# Reading the interface of a nanobody designed against ParC

The starting design is a nanobody that sits against a helix and nearby loops and strands of its target, the partitioning-associated protein ParC from Pseudomonadota. Every structure and binding outcome here comes from computational prediction, not measurement.

Target sequence: MIAIEPKALQEAADAHLVRGAEIRAAEDGEGLVVIVDLGEDRRVVGLARNRGVRYFQSFDGAAALLLERGISKFAANTVGWTPRTQPKWMKHRGHNCEGLIAAASI

Starting design: QVQLVESGGGLVQPGGSLRLSCAASGFTVGDHLMIWVRQAPGKGPEWIAYILEDIPSIRDDSTKGRFTISRDNAKNTLYLQMTSLKPEDTALYYCARPGAHRPGDYYRGPGTQVTVSS

Structure prediction before any mutation:
């Protein structure tokens, strides 16, 4: 998947060429990535100066990038991603849940 | 000073071909969204093609498969290759780059006339 640089993303967003976006886990396990849909092509959000893919460590950070560019509707895909913050409801089950504490430790 | 200057228009018979050029100065065409727009007499402007980074897109269904957008970054020039031209392709063709003064504004050239007639 080819990366789109921040300046090009801004121009595409301003021209209303962004048809959709998705925040998902990177296949390489390095964090979250933002995918933008340009109609006939999909791009991963990259770093400036052709410095590769931009990784995010939270959905908030990834969403902020999209919102700053006026992209307010997007999908979240949690397949292959584990939240760092354990939901409070999982702490009250009264049994050993590694996902409650160790995997989601902040 | 951003400037865009189109060339390559002219009179051509139906079924003919033309290659339009858009020479840019004051910026690098590869760094921006670049657009070909046409405006026929008595009609509003029509986006027909754009290129963003390395991805070309043909916006208008009636020109899909007949027109190809490209650029040459070494010459700082945008191209529109037109084939199988029809009388309805007659228009003023100009290139544009967004971001003139505010979002939604464009730098534009004066255009080049394409006339398709017998």
């Amino acid at each position: 998947m080819i990366a789109i640089e921040p300046k090009a993303l801004q121009e595409a967003a301003d021209a209303h060429l962004v048809r959709g976006a998705e925040i998902r886990a990177a296949e390489d396990g390095e964090g979250l990535v933002v995918i933008v849909d340009l109609g006939e092509d999909r791009r991963v959000v990259g770093l400036a100066r052709n410095r590769g893919v931009r990784y995010f460590q939270s959905f908030d950070g990834a969403a902020a990038l999209l919102l700053e560019r006026g992209i307010s509707k997007f999908a979240a895909n949690t397949v292959g991603w584990t939240p760092r913050t354990q939901p409070k409801w999982m702490k009250h089950r009264g049994h050993n849940c590694e996902g409650l504490i160790a995997a989601a430790s902040i | 000073q951003v400037q865009l200057v189109e060339s390559g228009g002219g009179l051509v018979q139906p079924g003919g071909s033309l290659r339009l050029s858009c020479a840019a100065s004051g910026f690098t065409v590869g760094d921006h969204l670049m657009i070909w727009v046409r405006q026929a007499p008595g009609k509003g402007p029509e986006w027909i093609a754009y290129i963003l980074e390395d991805i070309p897109s043909i916006r208008d269904d009636s020109t899909k498969g007949r027109f190809t957008i490209s650029r040459d970054n070494a010459k700082n020039t945008l191209y529109l290759q037109m084939t199988s031209l029809k009388p309805e392709d007659t228009a003023l063709y100009y290139c544009a780059r967004p971001g003139a003064h505010r979002p939604g504004d464009y730098y534009r050239g004066p255009g080049t006339q394409v006339t398709v007639s017998s």

Numbering runs sequentially along each chain, not by an antibody scheme. Binder His32, Leu33 and Pro98 gather around target Glu11, while binder Leu33, Trp47 and Tyr50 meet target Leu17. The CDR2 loop reaches target Ile4, Ala8 and Arg43, and framework Lys64 forms a salt bridge with target Glu40. This design is the first running best.

## Step 1: Y50V

Q: Tyr50 in CDR2 rests against target Leu17. What happens with valine?

A: The substitution is predicted to be damaging. No reliable binding arrangement emerges, perhaps because valine is too short to cover the leucine.

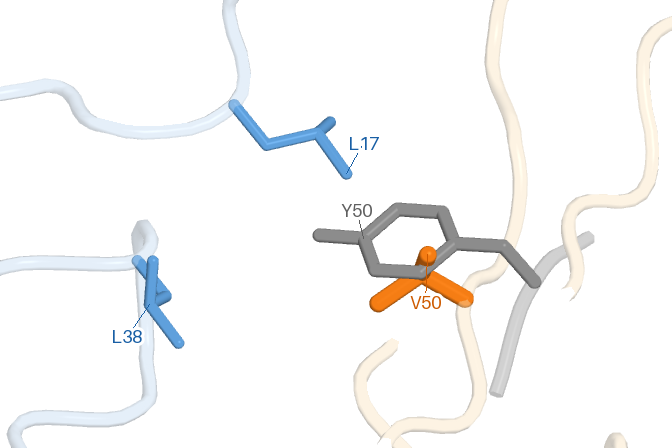
Y50V near target Leu17 and Leu38, with the old side chain gray, the new one orange and target residues blue. Only one of the repeated predictions is pictured each time, with dashes for its possible hydrogen bonds; a bond that most other predictions lack is treated as absent in the text.

## Step 2: L33F

Q: Leu33 in CDR1 touches target Glu11 and Leu17, and its backbone hydrogen-bonds to that glutamate. How does phenylalanine fare?

A: It is predicted to be damaging, and the binder's placement becomes uncertain. The ring may be too bulky for this space.

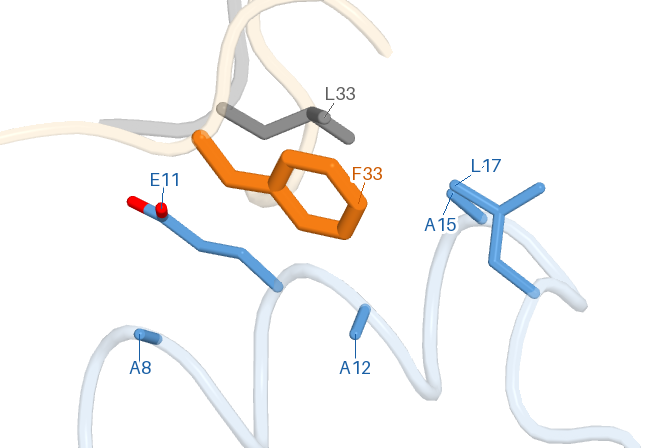
L33F near target Glu11, Ala12 and Leu17.

## Step 3: Y106R

Q: Tyr106 in CDR3 grazes target Ala15. What does arginine do?

A: The prediction is a damaging change, with no dependable docking. An aromatic ring plausibly suits alanine's methyl group better than a charged side chain does.

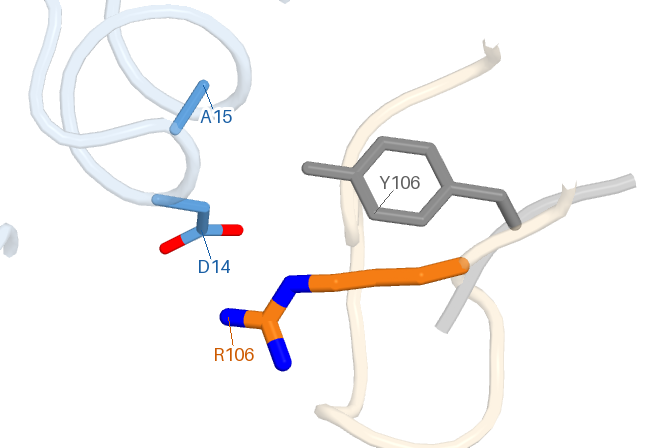
Y106R beside target Asp14 and Ala15.

## Step 4: L52F

Q: Leu52 in CDR2 lies against Ala8 of the target helix. What if it becomes phenylalanine?

A: This is predicted to be damaging. The complex is poorly defined, possibly because the rigid ring crowds the helix.

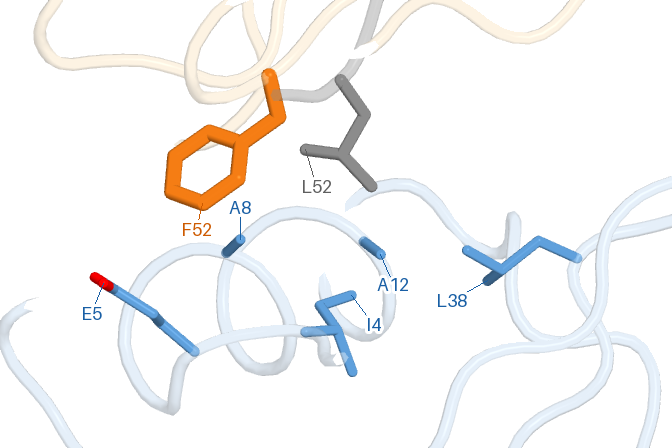
L52F near target Ile4, Ala8 and Ala12.

## Step 5: E53M

Q: Glu53 in CDR2 touches target Ile4 and Ala8, forms a salt bridge with target Arg43, and hydrogen-bonds to the backbone of target Glu5, close to its like charge. How does methionine compare?

A: It is predicted to be tolerated, with little change, and is not kept. Only the Ala8 contact remains, so relief from charge repulsion may offset the lost bonds.

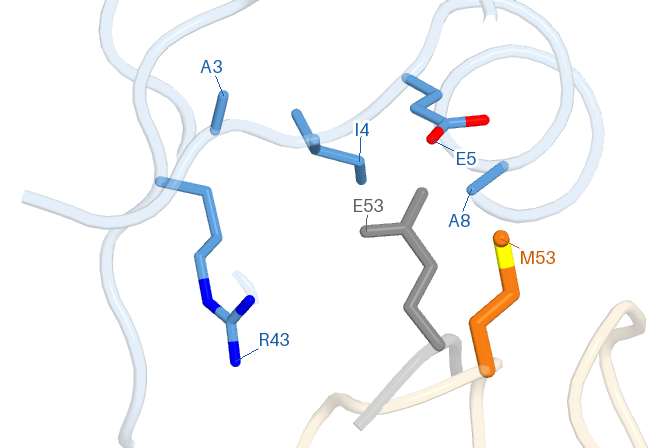
E53M near target Glu5, Ala8 and Arg43.

## Step 6: P98L

Q: Pro98 in CDR3 leans on target Glu11. What follows from leucine?

A: Leucine is predicted to be damaging and leaves the binding geometry unresolved. Proline's compact ring may both fit the space and shape the loop.

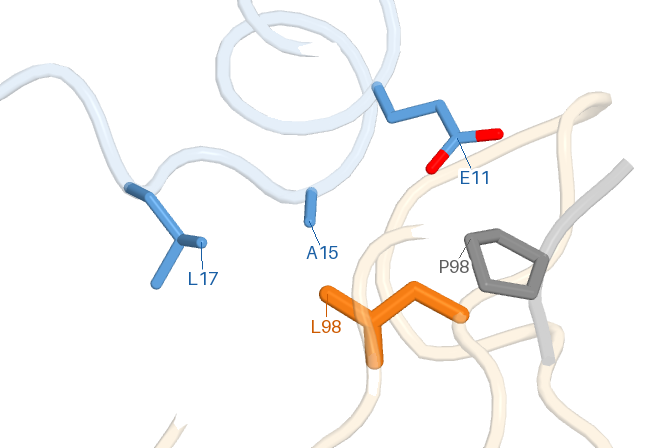
P98L near target Glu11, Ala15 and Leu17.

## Step 7: E53P

Q: Binder Glu53 links the target's Glu5 backbone and Arg43. What about proline here?

A: A damaging effect is predicted, without a trustworthy model of the complex. Proline may bend the CDR2 backbone out of shape.

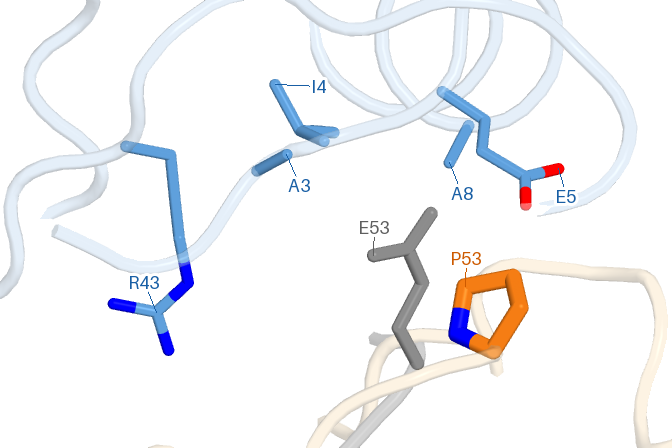
E53P near target Ile4, Glu5 and Arg43.

## Step 8: D31Y

Q: Asp31 in CDR1 only brushes target Lys7 and Glu11. How does tyrosine do?

A: It is predicted to be damaging, and no clear placement results. Such faint contacts do not explain the loss.

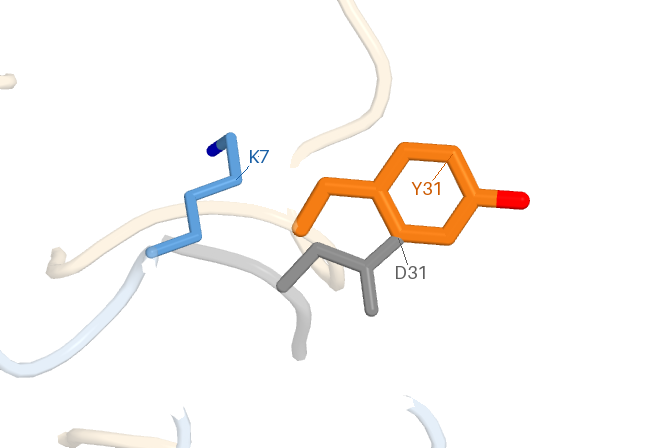
D31Y beside target Lys7.

## Step 9: H32K

Q: His32 in CDR1 lies against target Glu11 and hydrogen-bonds to it. What does lysine bring?

A: Despite the complementary charge, it is predicted to be damaging. The binder finds no convincing position, suggesting that histidine's shape and bonding geometry matter.

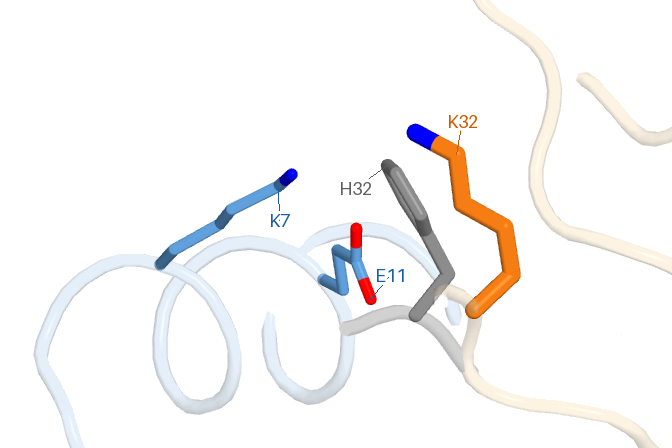
H32K beside target Lys7 and Glu11.

## Step 10: I55L

Q: Ile55 in CDR2 contacts target Asp41 and Arg43. How does its isomer leucine compare?

A: The swap is predicted to be tolerated, and the running best stands. Leucine retains only the Asp41 contact, so exact branching seems unimportant.

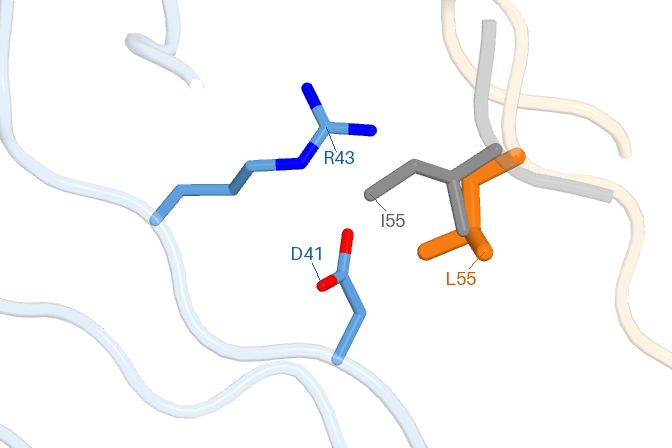
I55L beside target Asp41 and Arg43.

## Step 11: S57T

Q: Ser57 in CDR2 skims target Glu40. What happens with threonine?

A: Threonine is predicted to be advantageous, and S57T joins the running best. Its own contact stays faint, but binder Tyr106 now settles against target Ala15. The benefit may be indirect, through a steadier CDR2.

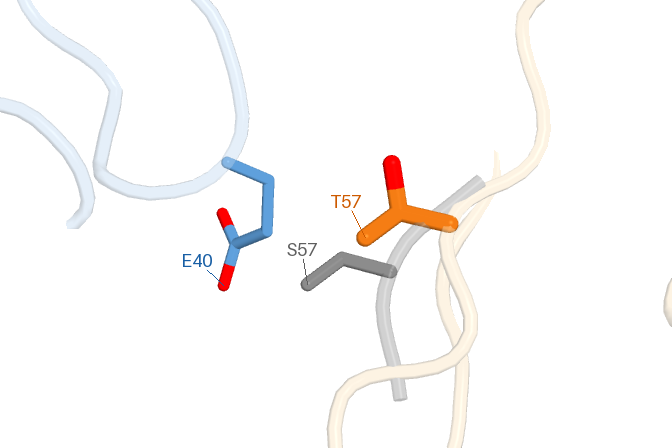
S57T beside target Glu40.

## Step 12: E53K

Q: Binder Glu53 keeps its earlier contacts and now also rests against target Glu5. What if lysine reverses its charge?

A: This is predicted to be strongly damaging, with no reliable docking. Repulsion from target Arg43 may outweigh any attraction to Glu5.

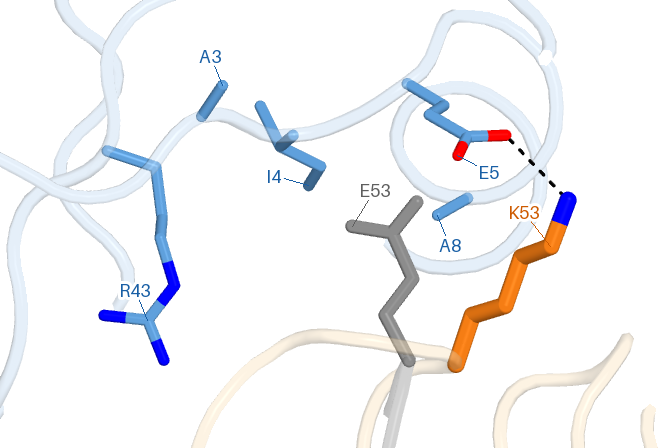
E53K near target Glu5 and Arg43.

## Step 13: E53Y

Q: Binder Glu53 sits among target Ile4, Glu5, Ala8 and Arg43. How does tyrosine fare there?

A: A severely damaging effect is predicted, and the arrangement becomes uncertain. The site probably lacks room for a broad ring.

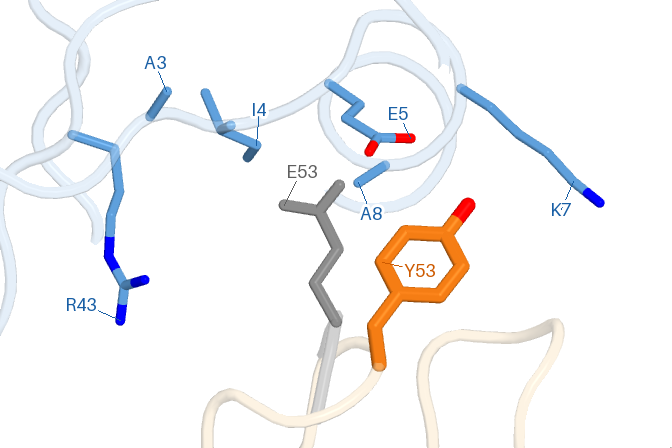
E53Y near target Ile4, Glu5, Ala8 and Arg43.

## Step 14: E53D

Q: Binder Glu53 reaches target Arg43 with its carboxylate. What does the shorter aspartate do?

A: It is predicted to be tolerated, about level with the running best, so glutamate stays. The salt bridge goes, the other contacts persist, and binder Leu52 gains contact with target Ile4 and Ala12. As with methionine, the bridge appears dispensable.

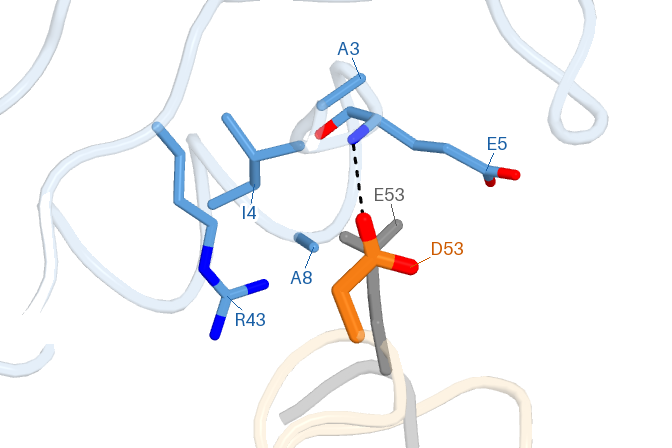
E53D near target Ile4, Glu5 and Arg43.

## Step 15: P98K

Q: Binder Pro98 adjoins the acidic target Glu11. What results from lysine?

A: Lysine is predicted to be strongly damaging, leaving no well-defined complex. Together with leucine, it suggests a need for proline's compactness or rigidity.

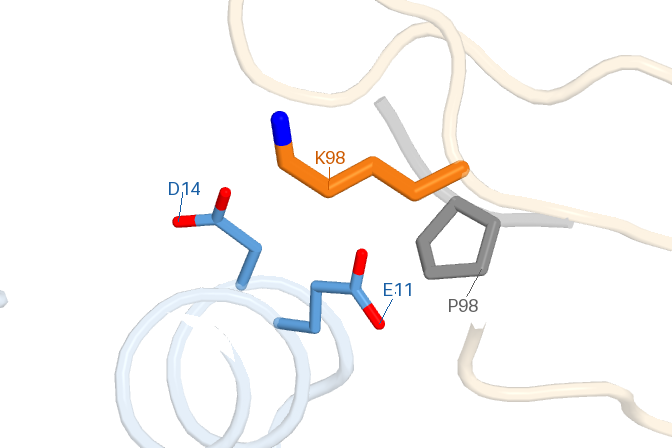
P98K near target Glu11 and Asp14.

## Step 16: Y106E

Q: Binder Tyr106 now sits against target Ala15. How does glutamate compare?

A: It is predicted to be damaging and makes no lasting target contact. Both charges have fared poorly here, consistent with a preference for nonpolar contact.

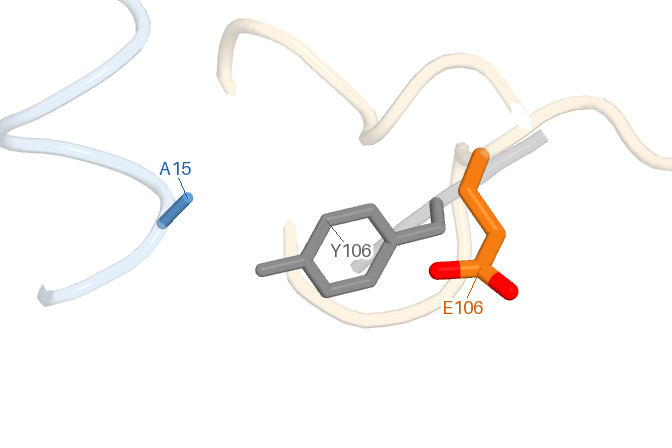
Y106E beside target Ala15.

## Step 17: G99V

Q: Gly99 in CDR3 has no consistent contact with the target. What if it becomes valine?

A: The change is predicted to be advantageous, and G99V is carried forward with S57T. Valine only grazes target Asp14, but the backbones of binder His101 and Gly104 now hydrogen-bond to that residue, and His101 meets target Gln10. Replacing flexible glycine probably organizes the loop.

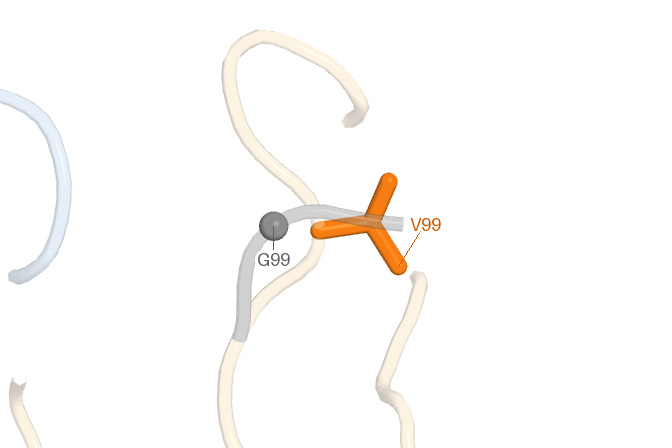
G99V, with no target residue close enough to be drawn.

## Step 18: H32V

Q: Binder His32 still touches and hydrogen-bonds to target Glu11. What does valine do here?

A: Valine is predicted to be damaging. It merely skims target Lys7 and Glu11, and a new hydrogen bond from binder Tyr106 to the target's Ala15 backbone apparently cannot replace what histidine supplies.

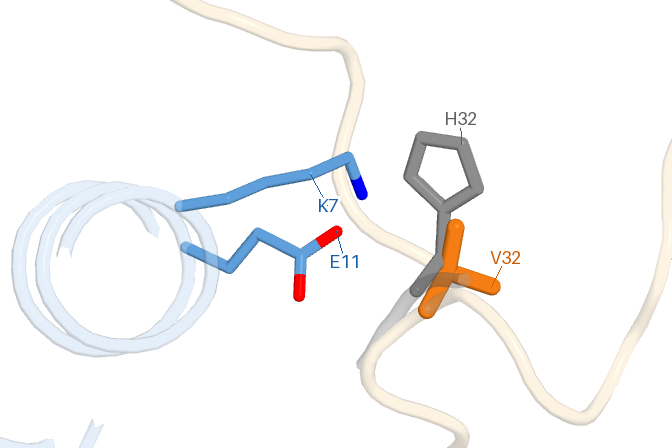
H32V beside target Lys7 and Glu11.

## Step 19: A100F

Q: Ala100 in CDR3 lightly contacts target Asp14. How does phenylalanine fare?

A: It is predicted to be advantageous, and A100F is kept. The ring lies across target Lys7, Gln10 and Glu11, probably covering the nonpolar stems of these polar side chains.

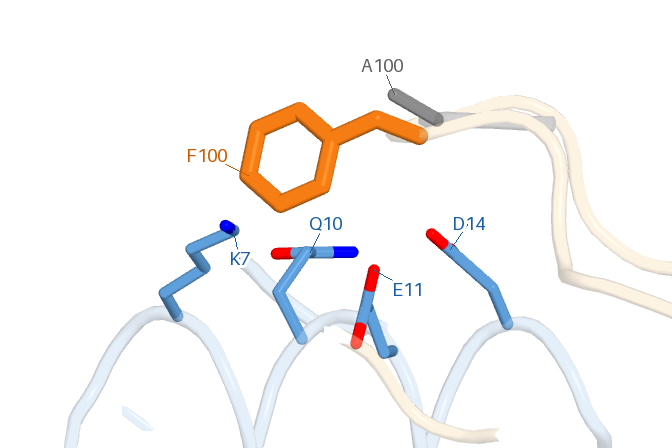
A100F near target Lys7, Gln10, Glu11 and Asp14.

## What this target wants from a binder

The best design overall carries S57T, G99V and A100F: QVQLVESGGGLVQPGGSLRLSCAASGFTVGDHLMIWVRQAPGKGPEWIAYILEDIPTIRDDSTKGRFTISRDNAKNTLYLQMTSLKPEDTALYYCARPVFHRPGDYYRGPGTQVTVSS

It is predicted to be far better than the start, with moderate confidence in its modelled interface.

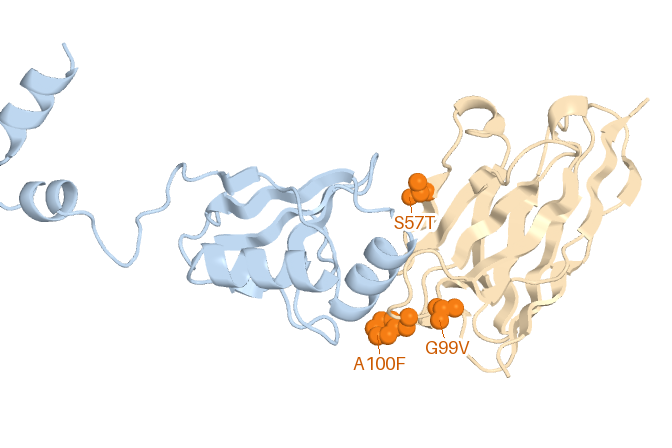
The final complex, with the target pale blue, the binder pale orange and the side chains that differ from the start as orange spheres.

The predictions favor a close fit around target Glu11 and Leu17, supplied by the binder's hydrogen-bonding His32, aliphatic Leu33, aromatic Tyr50 and compact Pro98. Along the helix, they favor binder Leu52 against target Ala8, and a CDR3 with valine at 99 and aromatic rings at 100 and 106. Threonine is preferred to serine at binder position 57, though it makes little contact.

Binder position 53 accepts glutamate, aspartate or methionine, and position 55 accepts isoleucine or leucine. The predictions disfavor aromatic rings at binder positions 31, 33, 52 and 53, proline or lysine at 53, valine at 32 or 50, and either charge at 106. They also disfavor lysine at 32 or 98, which suggests that fit matters more than opposite charge around target Glu11.